# Designing a minibinder for dTDP-4-dehydrorhamnose 3,5-epimerase

The target is dTDP-4-dehydrorhamnose 3,5-epimerase.

Target sequence: MKFQETRLTGSYVVDILAAADERGWFARTFCIDEFRKIGFNANWMQLNHSFTNTTGTIRGMHYQLPPFAEIKLVRCIAGAAFDVIIDLRKNSNTFLKWFGTELSADNKKMIYIPEGFAHGFQTLTDNCELVYHHSQFYTPCSEAGIKYDDPAINIQWPNTVTNISKRDEEHPYLSKNFDGIKI

Starting binder sequence: GERFLFSEADQEVIKKQLQKIVQIVYEAGNPAAIEAAKLFARYGDALIDDGYNDDEFERTSREFMAAIRGLPEATRREVREEIRELRRLFRAAR

In silico complex, binder last:
Amino acid sequence: MKFQETRLTGSYVVDILAAADERGWFARTFCIDEFRKIGFNANWMQLNHSFTNTTGTIRGMHYQLPPFAEIKLVRCIAGAAFDVIIDLRKNSNTFLKWFGTELSADNKKMIYIPEGFAHGFQTLTDNCELVYHHSQFYTPCSEAGIKYDDPAINIQWPNTVTNISKRDEEHPYLSKNFDGIKI
Amino acid sequence: GERFLFSEADQEVIKKQLQKIVQIVYEAGNPAAIEAAKLFARYGDALIDDGYNDDEFERTSREFMAAIRGLPEATRREVREEIRELRRLFRAAR
């Protein structure tokens, strides 16, 4: 696999290497030895799969508070999404900066998201499916969120929002006193 | 035992109190105590989602306090006080 660090320190866009023949292709999507080289030192506790039916749908922006802060590895297996991460780490050189990239079934890209990041996406197609690896259990009491249109972050979404859950719409804007998550 | 379900508003207040307790232990920095706090948080979330039970809450609170016995006394006292508030919130919400 090829790892390209994003401008948000410690996050990576991951390109897989597909071996192709007349039947199709085969690719490794996770290898502990390769991920250890970029600092992965955890276990995957849960894997999740989402189906989102409508283009322009937003899910996010989600994170969990320590000690349930999580590493995520995310890929798209059907359709395409604009995947967005926000660095929330206290004292980070990229604190409150965001990075977005297209994940699609066609490009097979993945995004590696360290602890202390918020995550969300906007679908670029109908019938979009993402697969998620999580280094922590889903923990409702540690769940937190940031509103998708927070002006302090100013994410440049590619499309008009067509659908969003009540919960994600009701996430707060960051307070002016927010100084980050201690990891 | 008997189980009680909470309104969404009550769930949010209780979850914030639960996270506050976990944060106190997390900031103390003891790995074994942090694992105990994670387990306590998961039991607390289950009590919120699946229905509150007094006997389960009191048992898990005692087990948690026993598991953090190695933390400084001031920290353990703070956690105990916040567990009292958590108990009050559970009981006030029914």

Everything said here about binding comes from prediction, with structures and outcomes alike computed rather than measured.

## The face of the binder's second helix

What happens when A41L and D45I put two branched, hydrophobic side chains on the binder's second helix? The pair is predicted to be severely damaging, and the starting design remains the baseline, the best design so far against which each trial is compared.

In that design, the binder's Ala41 rests against the target's Phe68. The binder's Asp45 lies against the target's Pro140 and Cys141 and makes a hydrogen bond to the Cys141 backbone. With both mutations, the model cannot place the binder reliably. Leucine may crowd Phe68, and an isoleucine side chain cannot make the hydrogen bond, but this trial does not separate the two effects.

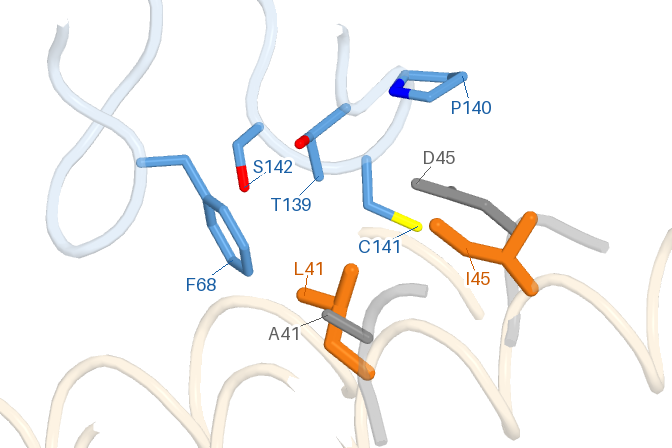
A41L and D45I near the target's Phe68, Pro140 and Cys141, with old side chains in gray, new ones in orange and target residues in blue. Here and below, any dashes link polar atoms that lie close in one sampled model; only those that persist from model to model count as bonds in the text.

How does A41Y fare on its own? By the model, this variant is far less likely to bind. Alanine offers the target's Phe68 only a methyl group, and with tyrosine in its place no dependable binding arrangement emerges. Aromatic rings often stack well together, but there may be no room for a second ring here.

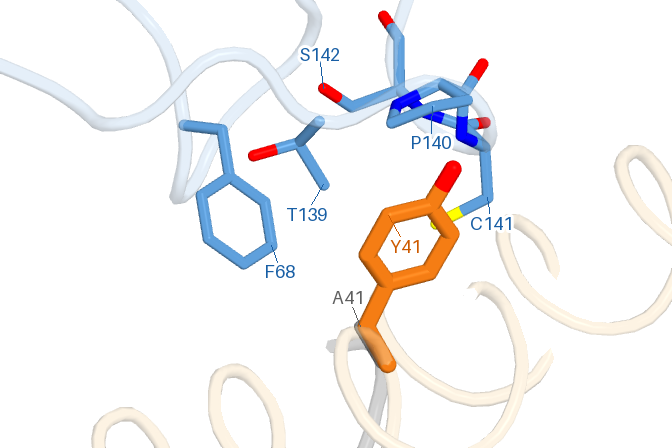
A41Y laid onto the baseline's pose, with the target's Phe68 and Thr139 through Ser142.

What about K38I and D49W, on either side of those positions along the helix? Predicted affinity is much lower. In the baseline, the binder's Lys38 lies along the target's Pro67 and Phe68 and hydrogen bonds to Gln136, while the binder's Asp49 only grazes the target's Pro140. The variant's position on the target is uncertain. Losing lysine's reach and polar tip could be responsible, as could the bulk of tryptophan.

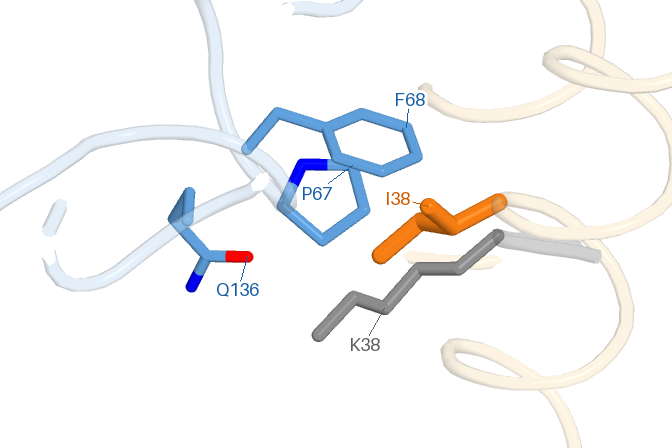
K38I overlaid on the baseline's pose, beside the target's Pro67, Phe68 and Gln136.

## Around the target's Leu65 to Phe68 loop

On the binder's first helix, what does Q19M do? It is predicted to be advantageous, and it becomes part of the baseline.

The binder's Gln19 touches the target's Leu65 and Ser142 and hydrogen bonds to the backbone of Pro66. Methionine gives up that bond, keeps both other contacts and also reaches the target's Phe68 and Cys141. Elsewhere, the binder's Tyr26 loses a hydrogen bond to the backbone of the target's Lys182, and the binder's Arg42 loses contact with Phe68. A flexible, nonpolar side chain bridging two largely hydrophobic stretches of the target appears to outweigh those losses.

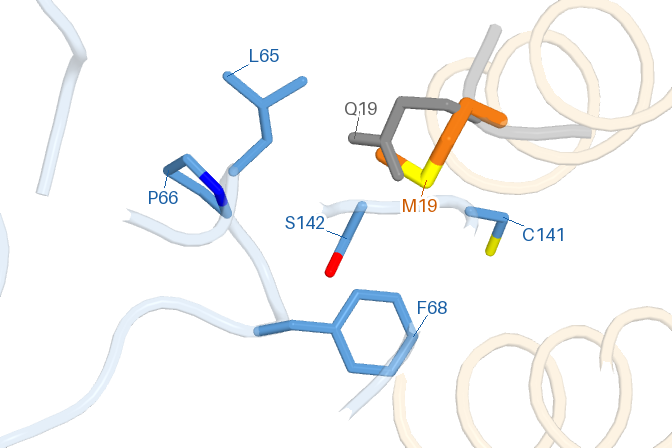
Q19M among the target's Leu65, Pro66, Phe68, Cys141 and Ser142.

With Met19 in place, how does A41F turn out? The mutation is predicted to be highly damaging and is dropped. Once the small alanine facing the target's Phe68 is replaced, the model again finds no convincing complex. Phenylalanine lacks tyrosine's hydroxyl group yet fares similarly, which points to size as the shared problem.

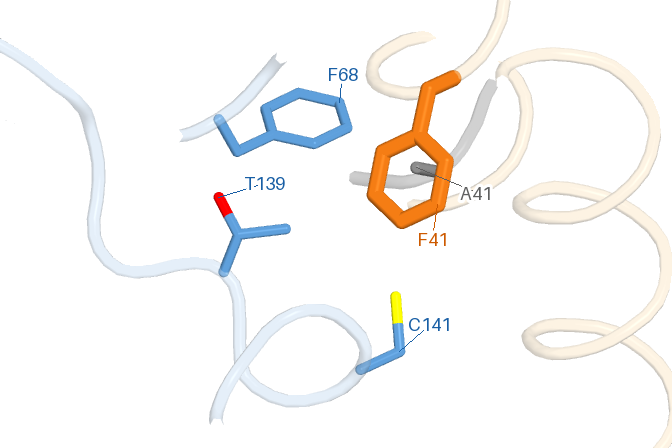
A41F with the target's Phe68, Thr139 and Cys141.

What comes of pairing Q23N on the first helix with R42L on the second? The model rates this design less likely to bind, so neither mutation is kept. In the current baseline, it is the binder's Gln23 that hydrogen bonds to the backbone of the target's Pro66. Asparagine, one carbon shorter, hardly reaches that residue. At binder position 42, leucine preserves arginine's contact with the target's Phe137 but removes a positive charge. Either change could account for the decline.

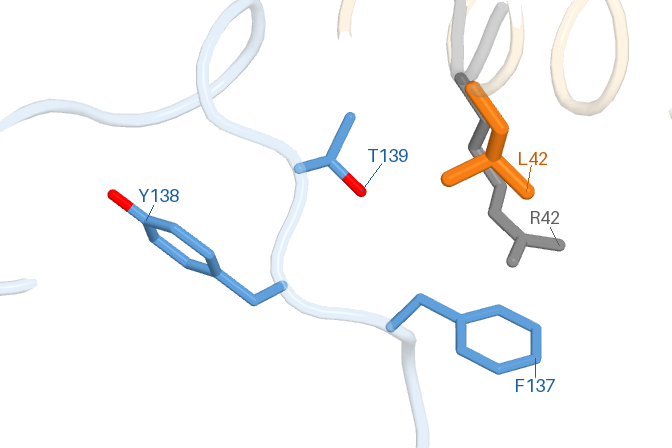
R42L beside the target's Phe137, Tyr138 and Thr139.

And if position 23 changes alone, through Q23S? This is predicted to be tolerated, with essentially no change, and the baseline keeps Gln23. Serine makes no lasting contact with the target, so the bond to Pro66 disappears, while the binder's Tyr26 regains its bond to the target's Lys182 backbone. The Gln23 bond therefore looks dispensable or replaceable, and its loss may not be what explains the previous trial.

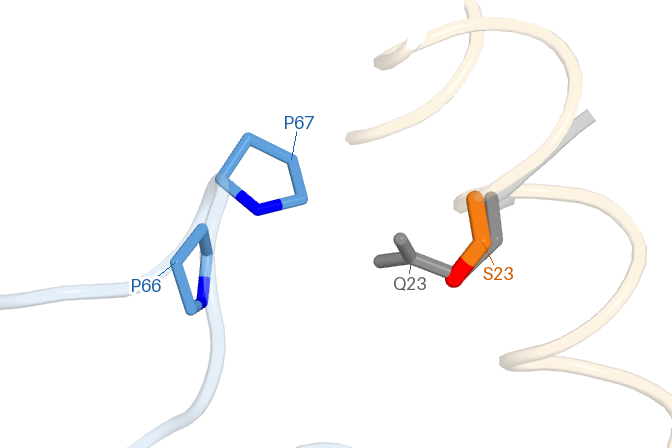
Q23S near the target's Pro66 and Pro67.

## The Pro140 patch and the binder's periphery

What is the effect of I14L on the first helix together with D49I on the second? Predicted affinity is much higher, and both mutations join Met19 in the baseline.

Binder position 14 has no consistent contact with the target as either isoleucine or leucine. At position 49, aspartate has none in the preceding baseline, whereas isoleucine settles against the target's Pro140. Proline's nonpolar ring is a natural partner for a hydrocarbon side chain, so this new contact is a plausible explanation. Still, the mutations arrive together, and Leu14 could contribute by favoring the helix or changing the binder's internal packing.

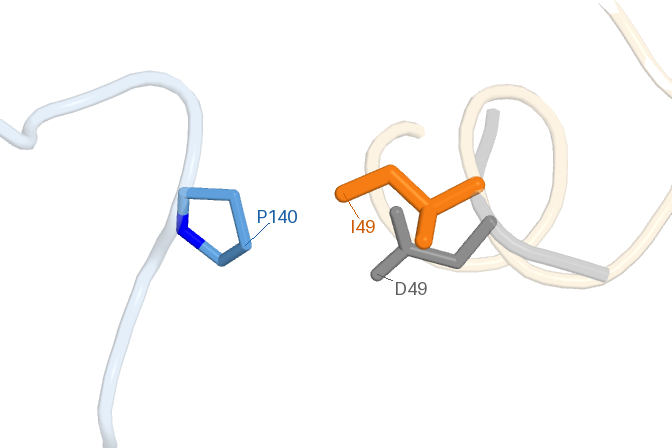
D49I next to the target's Pro140.

One helical turn away, how does the design respond to D45S? It becomes less likely to bind, by the model, and Asp45 stays. Serine still touches the target's Pro140 but loses both the contact with Cys141 and the hydrogen bond to its backbone. The binder's Val22 picks up a contact with the target's Phe68, evidently without making up the difference. Although serine can form hydrogen bonds, it is probably too short to stand in for aspartate here.

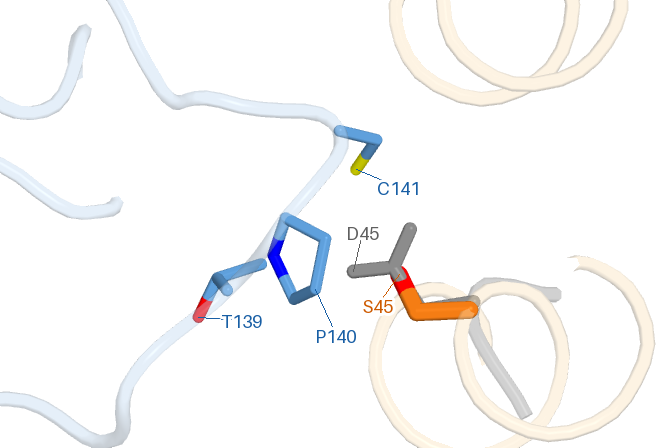
D45S with the target's Thr139, Pro140 and Cys141.

Does L5R, in a loop near the start of the binder, make a difference? Predicted affinity is about the same, and the baseline retains Leu5. Neither leucine nor arginine engages the target in a sustained way, which probably explains why such a large chemical change is tolerated.

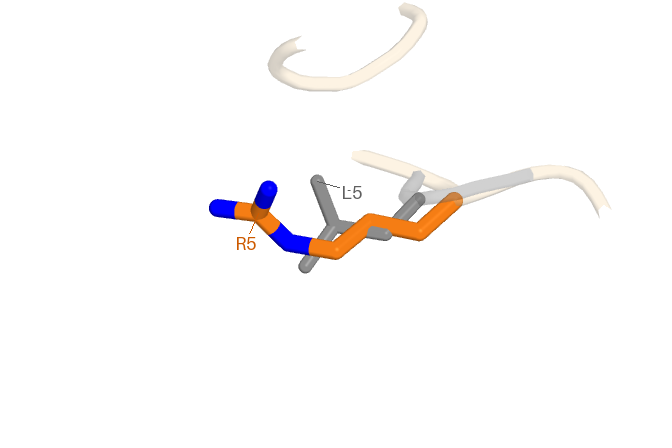
L5R on the binder, with no target residue close enough to be drawn.

## Both helices against Pro67, Phe68 and Cys141

What follows when K38E reverses a charge on the second helix? The mutation is predicted to be damaging and is set aside. In this baseline, the binder's Lys38 touches the target's Pro67 and Phe68, with no hydrogen bond to Gln136. Glutamate holds on to Phe68 alone. Lysine's longer hydrocarbon stem may cover these nonpolar residues better, though an effect of the charge cannot be excluded.

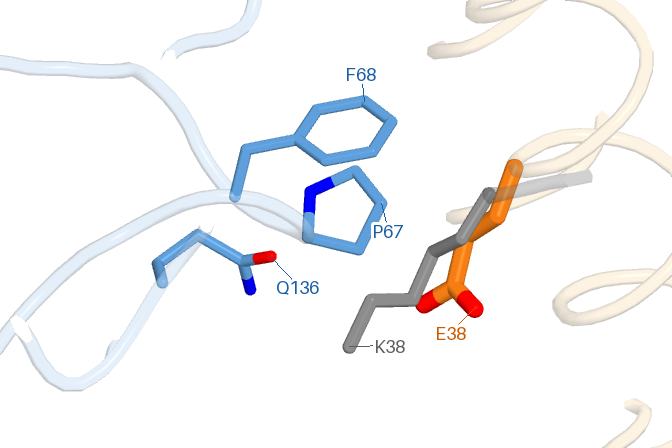
K38E alongside the target's Pro67, Phe68 and Gln136.

How about K15V, which replaces a lysine on the first helix? Predicted affinity is lower, so Lys15 remains. The lysine spans the target's Pro140 and Cys141, whereas valine reaches only Cys141. A more hydrophobic residue can offer less hydrophobic contact if it is too short, and valine's weaker preference for helices may add to the cost.

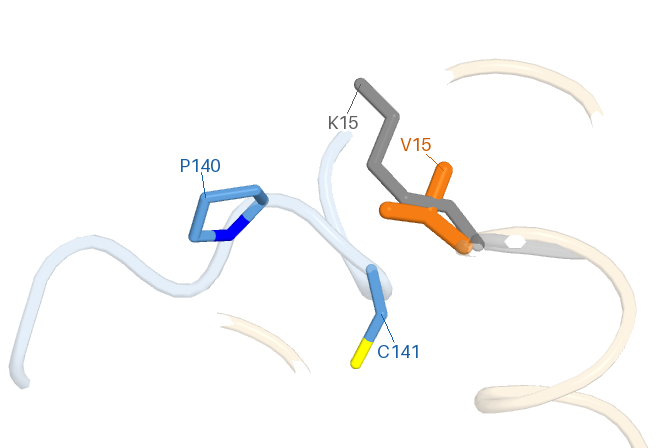
K15V by the target's Pro140 and Cys141.

What do Y26V and K38V, one on each helix, do together? The model makes this variant less likely to bind, and the baseline is unchanged.

In the baseline, the binder's Tyr26 covers the target's Pro66 and Pro67 and once more bonds to the Lys182 backbone. Val26 keeps only the Pro67 contact, while Val38 keeps Phe68 and lets go of Pro67. The changes also spread: the binder's Met19 loses the target's Leu65, its Ile34 loses Pro67, and its Val22 shifts from Pro67 to Phe68. The two shorter side chains seem to loosen the fit around the whole loop, though each one's share is unknown.

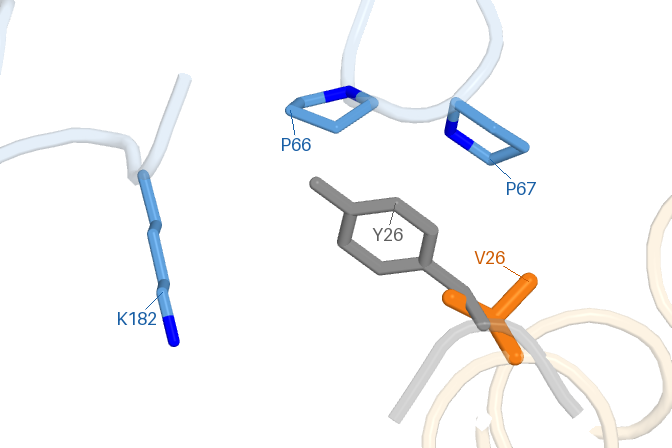
Y26V with the target's Pro66, Pro67 and Lys182.

Back on the second helix, where does D45A lead? It is predicted to be strongly damaging and is not carried forward. Alanine touches the target's Cys141 but loses aspartate's hydrogen bond to it, along with the Pro140 contact. The binder's Arg42 also parts from the target's Phe137. Serine and alanine both lose the hydrogen bond and both fare worse, suggesting that aspartate helps anchor this helix to the target's backbone.

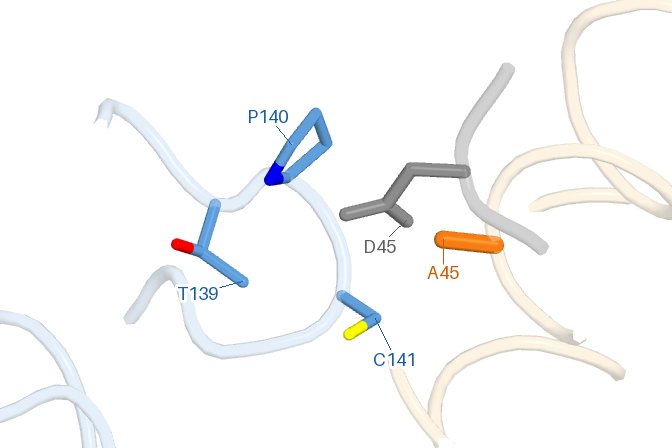
D45A near the target's Thr139, Pro140 and Cys141.

How do two chemically conservative mutations on the first helix, K15R and L18I, compare with the baseline? Predicted affinity is far lower, and neither is adopted.

Arg15 meets the target's Pro140 and Cys141 as lysine does, and Ile18 meets Cys141 as leucine does, so the local contacts do not explain the result. On the binder's other helix, however, Asp45 no longer nestles against Cys141 and Ile49 loses Pro140. Meanwhile, the binder's Val22 gains the target's Phe68, and its Lys38 bonds to the target's Gln136. The altered side chain shapes may tilt the binder away from the Pro140 patch.

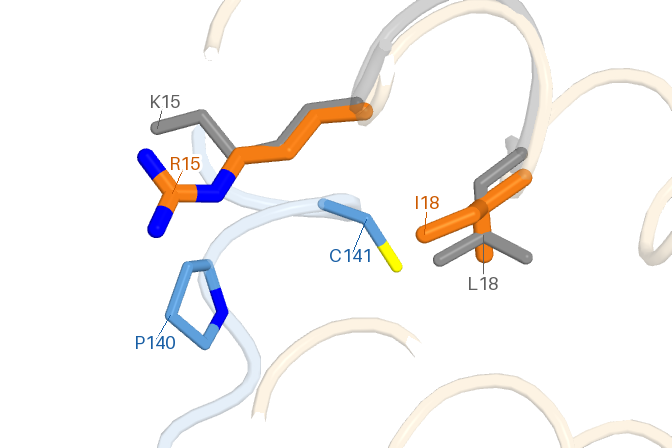
K15R and L18I beside the target's Pro140 and Cys141.

What happens with L18K on the first helix and K38F on the second? By the model, the design is much less likely to bind, and the baseline stands. The binder's Leu18 ordinarily contacts the target's Cys141, and its Lys38 contacts Pro67 and Phe68, but this variant yields no trustworthy placement to compare. A charge at a nonpolar contact and a rigid ring in place of a flexible chain are both possible causes.

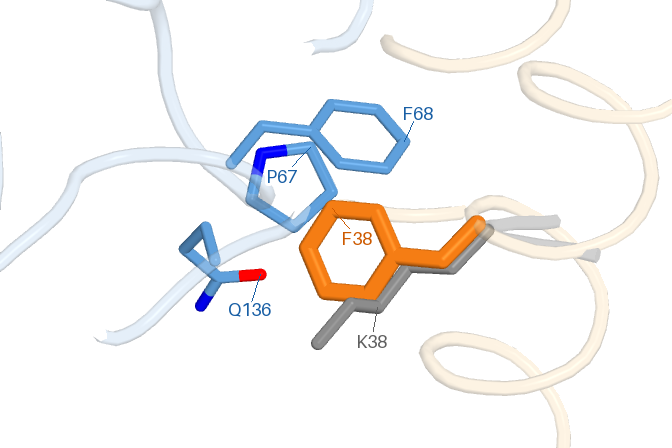
K38F superimposed on the baseline's pose, with the target's Pro67, Phe68 and Gln136.

## The interface as a whole

The best design overall carries I14L, Q19M and D49I. Its predicted affinity is much higher than that of the starting design, and its interface is modelled with confidence.

Final binder sequence: GERFLFSEADQEVLKKQLMKIVQIVYEAGNPAAIEAAKLFARYGDALIIDGYNDDEFERTSREFMAAIRGLPEATRREVREEIRELRRLFRAAR

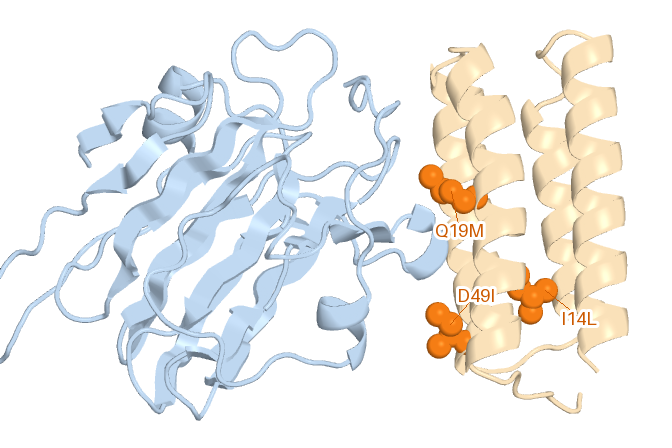
The final complex, with the target in pale blue, the binder in pale orange and the side chains changed by I14L, Q19M and D49I as orange spheres.

The predictions favor a binder whose two contacting helices cover both the target's Leu65 to Phe68 loop and its Pro140 to Ser142 segment, with a flexible, nonpolar methionine at binder position 19 bridging them. Against Pro140 and Cys141, they favor a binder with a long Lys15, a nonpolar Leu18 and an Asp45 that accepts a backbone hydrogen bond. They also favor a hydrophobic Ile49, tested only alongside Leu14.

Against the loop, the favored binder presents nonpolar Val22 and Ile34, aromatic Tyr26, long Lys38 and small Ala41, while its Arg42 reaches the target's Phe137. Binder positions 5 and 23 appear more permissive. The predictions argue against aromatic bulk at position 41, shorter side chains at 15, 38 or 45, and assuming that conservative swaps are harmless at 15 and 18 together.